A methionine on a loop, with an acidic and a basic residue following it, marks this site on a bacterial Cys-tRNA(Pro)/Cys-tRNA(Cys) deacylase. The starting design was a helical minibinder of 86 residues. All structures and binding outcomes described here were computed rather than measured.

Target sequence: MKKTNAIRELEIHKIEHIIREYEVDEEHLDAVSVALKTNEDITRVFKTLVLLNEKREMIVACIPGMEKLDLKKLAKLSGNKKLEMLPMKDLFSMTGYIRGGCSPIGIKKKHTVFIHKSALDNKTILVSGGLRGLQIEIEPQKLIDYLKMVVGDIIEDVEVKNIAILN

Starting binder: MLLEVIKKFLELIELVEKETSNKKDAAGLKKAKKNIKSEIDERPADELSKHELNQIVFKYVFEIGNEDIARVLYKLFKKMLKEAEQ

Predicted complex (target, then binder):
């Protein structure tokens, strides 16, 4: 099997990790569907989102697979005025990865990397291994240290006070 | 303990179903409640692990079709599950 940029980087730098494989369903590439297929707790599965700031500089954000990125929180944390999602048509040229296989590891072009703070609530987390059907299980602190990730609160809070039972 | 958590969670789903005016959302909530209950009822009471319950709830809650409702319900379930362990 050809090794991805992500796996190659981890091996070269001797970063402890576990490689996990799963059967690809090309109609359900999202992190929720993957967590169901792999029988993983979705709170440990992190998706990688790629964005551009107002200067067209690349920003990478890792958040739990069931969550939504809060663009305003990330803009504030990263010191940027405005962030927008990288169009899918540009993903491969900017990162070397395709949809459903985008890893935070092994991106060659200049970027800054952010991770939602809940990563540190887990002994290990799962991120894409850089190919559909491939995951990397890794201690979050080791990933943060290696990638020099900025940790913060970057997800949309879903307010539950609109549901009467919470009162 | 786990059975009490799931009973209360099913009651929560039913309450949210009754409070929502969107017919598609209400149908999804009703289906999720039915499917979760069916999977729980197919198991001996002492053979359900925390992880198994989590994955059953996760599966059917995210089949509701409204991501905001699914995220809210799943977060509430995780909170209920954590509180039951304390």
């Amino acid at each position: 099997m050809k090794k991805t940029n992500a796996i190659r980087e981890l091996e070269i730098h001797k970063i402890e990790h576990i490689i996990r494989e799963y059967e690809v369903d090309e109609e359900h590439l999202d992190a929720v569907s993957v967590a169901l297929k792999t029988n993983e707790d979705i709170t440990r599965v992190f998706k990688t989102l790629v964005l551009l700031n107002e200067k067209r500089e690349m920003i990478v954000a890792c958040i739990p697979g069931m969550e939504k990125l809060d663009l305003k929180k990330l803009a504030k944390l990263s010191g940027n005025k405005k962030l927008e999602m990288l169009p899918m048509k540009d993903l491969f040229s900017m990162t070397g990865y395709i949809r459903g296989g985008c890893s935070p590891i092994g991106i060659k072009k200049k970027h800054t990397v952010f991770i939602h703070k809940s990563a540190l609530d887990n002994k290990t987390i799962l991120v894409s291994g850089g190919l559909r059907g491939l995951q990397i299980e890794i201690e979050p602190q080791k990933l943060i240290d290696y990638l020099k990730m900025v940790v913060g609160d970057i997800i949309e809070d879903v307010e539950v006070k609109n549901i009467a039972i919470l009162n | 303990m786990l059975l009490e958590v799931i009973k209360k969670f099913l009651e929560l789903i039913e309450l949210v179903e009754k409070e929502t005016s969107n017919k598609k959302d209400a149908a999804g909530l009703k289906k999720a409640k039915k499917n979760i209950k069916s999977e729980i009822d197919e198991r001996p009471a002492d053979e359900l692990s925390k992880h198994e319950l989590n994955q059953i709830v996760f599966k059917y809650v995210f089949e509701i079709g409204n991501e905001d409702i699914a995220r809210v319900l799943y977060k509430l379930f995780k909170k209920m599950l954590k509180e039951a362990e304390q």

Binder helix 3 lay against target V32, A35, L36 and the N39–D41 loop, while helix 4 crossed the methionine, M66, and its neighbours E67 and K68. Each candidate was built on, and compared with, the best design so far, called the template.

The first replacement was Q55->K in helix 3, where the glutamine rested on target N39 and hydrogen-bonded to the backbone of E40. Predicted affinity fell sharply, and the complex could not be modelled with confidence. Lysine's longer, charged side chain probably could not reproduce the amide's fit against the loop.

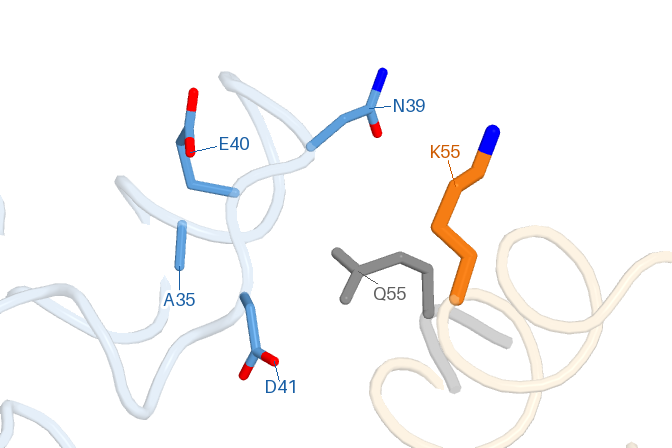
Q55->K near target A35, N39, E40 and D41, with the old side chain gray, the new one orange and target residues blue. These views use one predicted model apiece and draw its polar contacts as dashes; the text follows the consensus of the predictions, so the two can differ.

R71->A in helix 4 replaced an arginine that hydrogen-bonded to the backbone of target M66, formed a salt bridge with E67 and lay against the like-charged K68. Predicted binding was much weaker, with no reliable pose. Alanine was presumably too small to cover this surface.

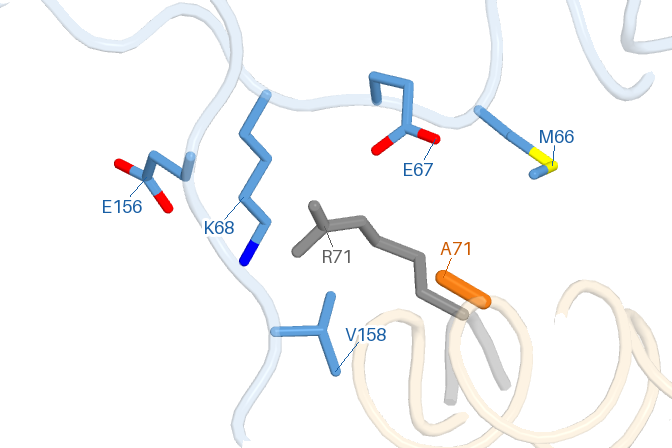
R71->A beside target M66, E67, K68 and V158.

F58->P changed a helix 3 ring that nestled among target V32, A35, L36 and I42. The candidate was predicted to bind far more weakly, and its placement was uncertain. Proline offers less hydrophobic surface and lacks the backbone NH that a helix needs, so both packing and fold may have suffered.

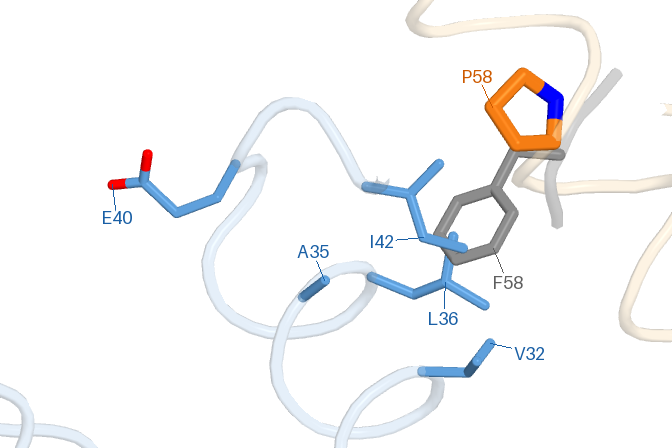
F58->P among target V32, A35, L36 and I42.

N54->T altered a helix 3 asparagine that only grazed target D41. Predicted binding was essentially unchanged, and the template stayed. Threonine was just as peripheral, suggesting that a small neutral residue was enough here. A new hydrogen bond from binder Y74 to D41 brought no evident gain.

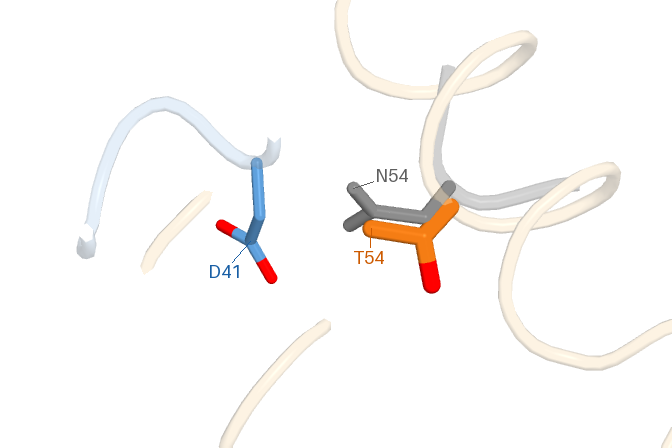
N54->T next to target D41.

H51->F, also in helix 3, removed a histidine's hydrogen bond to the backbone of target N39. Predicted affinity held about level, so the replacement was not adopted. Phenylalanine leaned on N39 instead, perhaps compensating, while binder Q55 lost contact with N39 and binder R71 lost its hydrogen bond to M66 and moved away from the charge of K68.

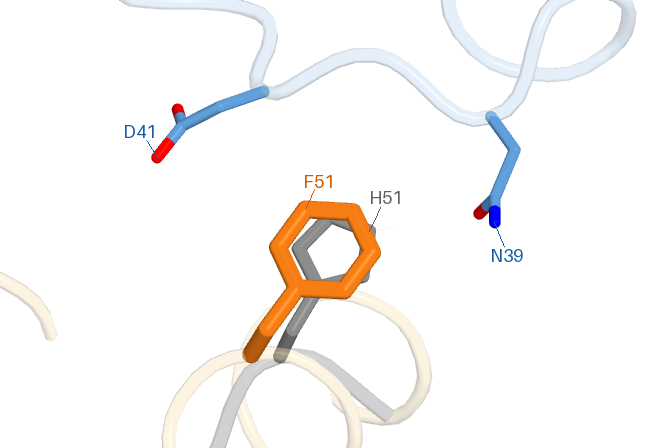
H51->F near target N39 and D41.

N54->D returned to the asparagine at the edge of target D41. Predicted binding was reduced. The aspartate put one negative charge near another, and binder Q55 lost its hydrogen bond to the backbone of E40. Since the side chain's size hardly changed, repulsion was the likely cause.

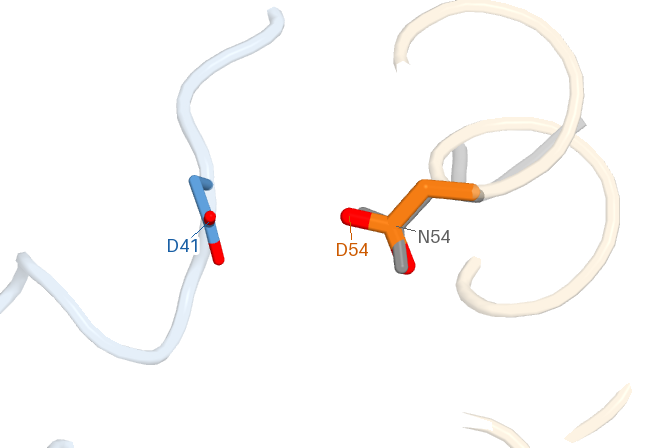
N54->D beside target D41.

N54->Y put an aromatic ring in place of that same light contact with target D41. Predicted affinity dropped steeply, and no dependable binding mode emerged. A position can contribute little and still have no room for a large residue, which may have been the case here.

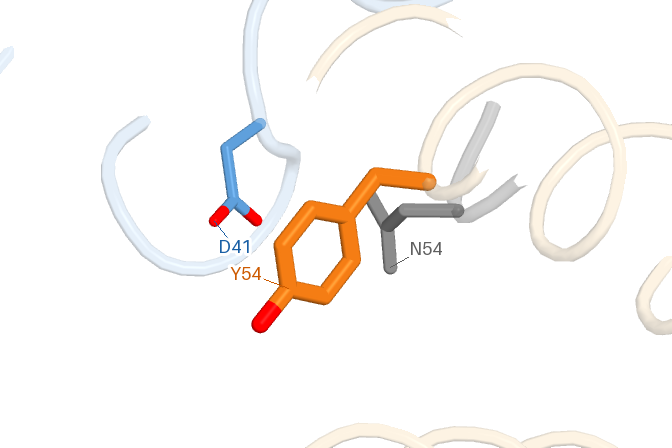
N54->Y and the nearby target D41.

Y74->L replaced the helix 4 tyrosine lying against target I42 and M66. The replacement was expected to reduce affinity greatly, and it left the pose unresolved. Leucine is hydrophobic too, but probably lacked the reach and flat face needed to span both residues.

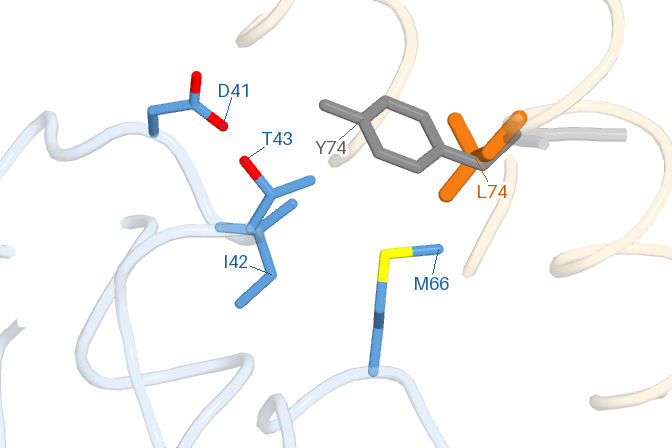
Y74->L near target D41, I42, T43 and M66.

R71->Y exchanged the arginine along target M66, E67 and K68 for a ring. Predicted binding was far weaker, with no trustworthy model of the complex. As alanine had also fared badly, size alone seemed insufficient, and a long, rigid ring may have fitted the loop poorly.

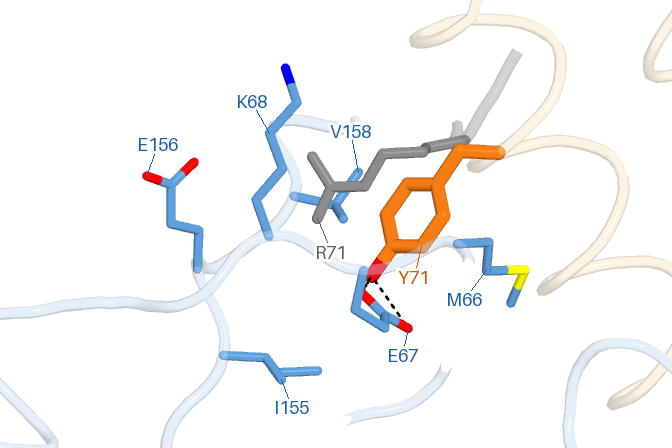
R71->Y near target M66, E67, K68 and V158.

R71->H tried a smaller ring against the same target loop. Predicted affinity fell, though less than with alanine or tyrosine. Histidine touched M66 and E67 and hydrogen-bonded to E67, but gave up the salt bridge, the backbone hydrogen bond and the contact with K68. It apparently covered the site only in part.

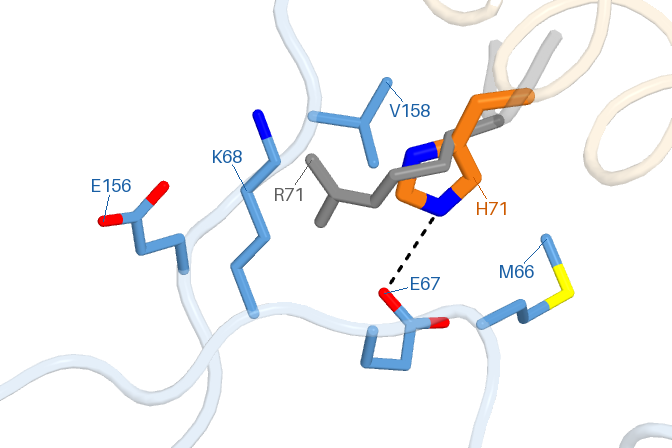
R71->H beside target M66, E67 and K68.

K75->E reversed the charge of a helix 4 lysine that lay across target M66 and formed a salt bridge with E67. The candidate was predicted to bind much more weakly and could not be placed reliably. Attraction to E67 had probably become repulsion, with a shorter carbon chain left to cover M66.

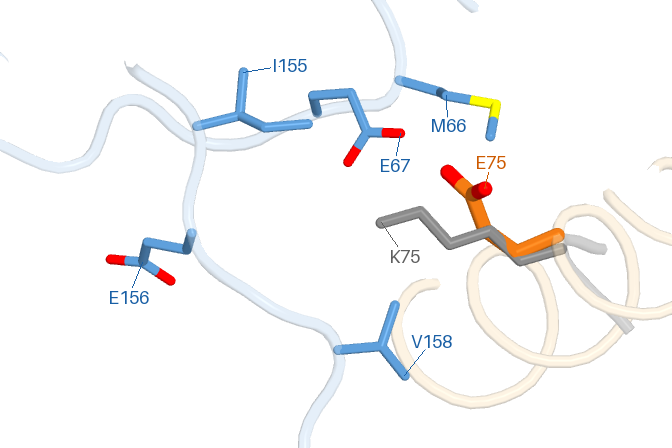
K75->E near target M66, E67 and V158.

N54->H brought an imidazole to the position that brushed target D41. Predicted binding was greatly reduced, and the pose was again in doubt. Together with the tyrosine result and the tolerance for threonine, this suggested that rings were too bulky here.

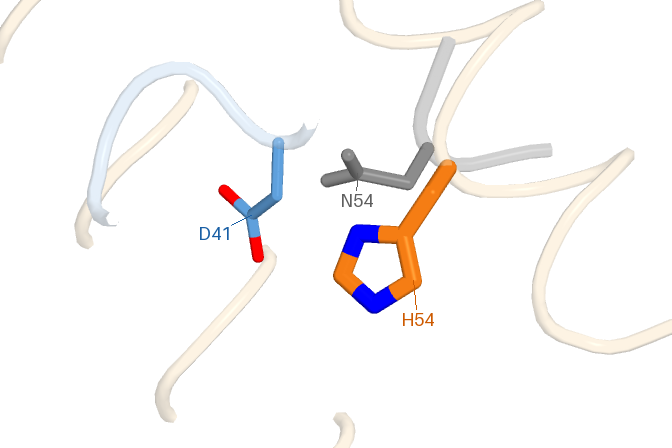
N54->H next to target D41.

F58->L revisited the phenylalanine among target V32, A35, L36 and I42. Predicted binding was stronger, and this candidate became the template. Leucine kept V32, L36 and I42 but no longer touched A35. Binder Q55 shifted its packing from N39 to L36 and gained a hydrogen bond to the backbone of A35, while binder H51 added one to N39. A smaller hydrophobe that, unlike proline, suits a helix may have let helix 3 settle more snugly.

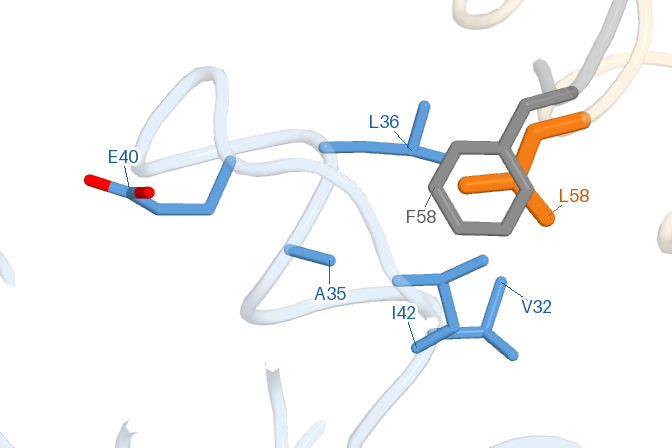
F58->L among target V32, A35, L36 and I42.

L76->S changed a helix 4 leucine that, in the new template, contacted target V160 and I163. Predicted affinity declined. Serine scarcely reached V160, and although binder V72 picked up that residue, a small polar side chain was probably a poor partner for this hydrophobic surface.

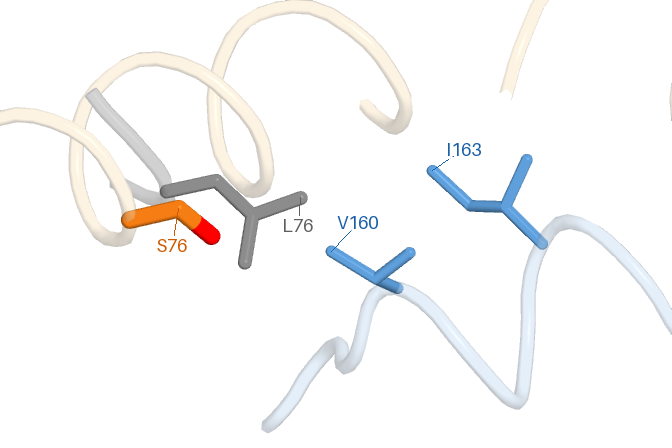
L76->S facing target V160 and I163.

Q55->H replaced the glutamine that now hydrogen-bonded to the backbones of target A35 and E40 and rested on L36. Predicted binding was weaker. Histidine sat against L36 and N39 but made neither hydrogen bond. As with lysine, the inference was that the amide's geometry mattered, and merely being polar did not suffice.

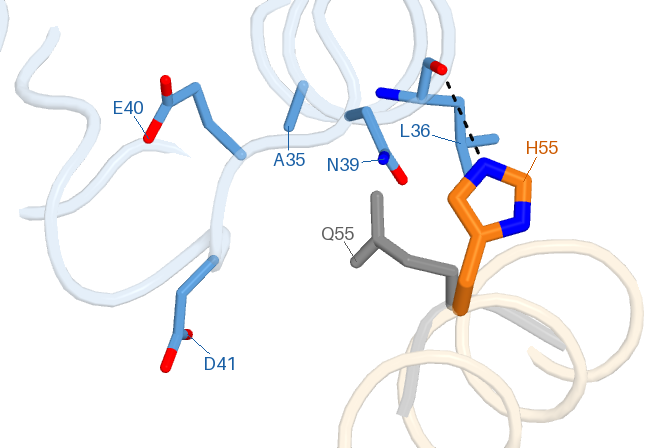
Q55->H near target A35, L36, N39 and E40.

R71->I removed an arginine that, in this template, hydrogen-bonded to the backbones of target M66 and E156, lay on M66 and K68, and paired with E67. Predicted affinity rose, and the candidate, still carrying L58, became the template. Isoleucine packed against M66, K68 and V158. Binder L15, D68 and I69 also gained contacts with target L166, V158 and V160, respectively. Arginine's polar bonds were therefore dispensable, and a compact, branched hydrophobe probably fitted where alanine was too small and rings were awkward. Those alternatives had been tested before F58->L, however, so the comparison was imperfect.

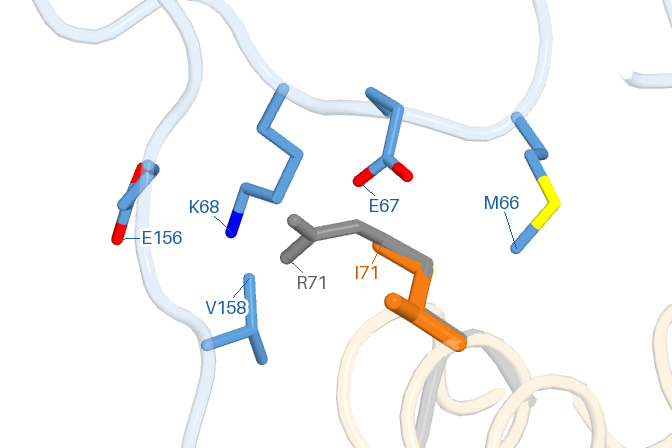
R71->I beside target M66, K68 and V158.

F62->H changed the helix 3 phenylalanine touching target V32 and M66. Predicted binding was about the same, and the template was retained. Histidine kept V32 and hydrogen-bonded to D30, while contact with M66 was lost by this position and binder K75 but gained by binder L58. These changes may have cancelled out.

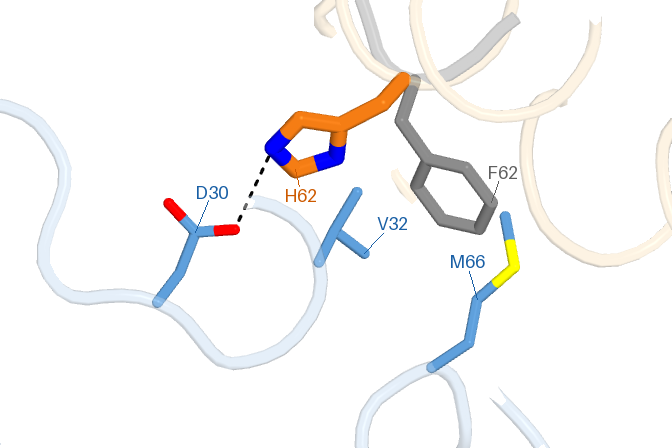
F62->H near target D30, V32 and M66.

The best design overall was F58->L + R71->I. It was predicted to bind far more tightly than the starting design, with a confidently modelled interface.

Final binder: MLLEVIKKFLELIELVEKETSNKKDAAGLKKAKKNIKSEIDERPADELSKHELNQIVLKYVFEIGNEDIAIVLYKLFKKMLKEAEQ

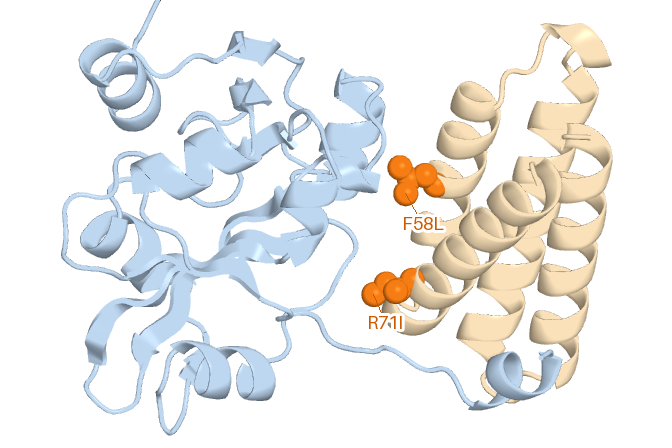
The whole final complex, with the target pale blue, the binder pale orange and the side chains that differ from the start as orange spheres.

For this target, the predictions favored well-fitted hydrophobic side chains bordered by specific polar ones. On the binder, that meant leucine at 58 against target V32, L36 and I42, isoleucine at 71 against M66, K68 and V158, and tyrosine at 74 across I42 and M66. Leucine was preferable to serine at 76, although it was not among the contacts in the final model. Glutamine at 55 suited the target backbone at A35 and E40, and lysine at 75 suited M66 and E67. Binder D68 and K78 formed salt bridges with target K68 and D41, and helices 1 and 4 covered the target's C-terminal region, but apart from position 76 these contacts went untested.

Binder positions 51 and 62 each accepted histidine or phenylalanine, while 54 was best kept small and neutral. The predictions argued against acids facing target D41 or E67, rings at binder 54 or 71, alanine at 71, proline at 58, leucine at 74, and lysine or histidine at 55.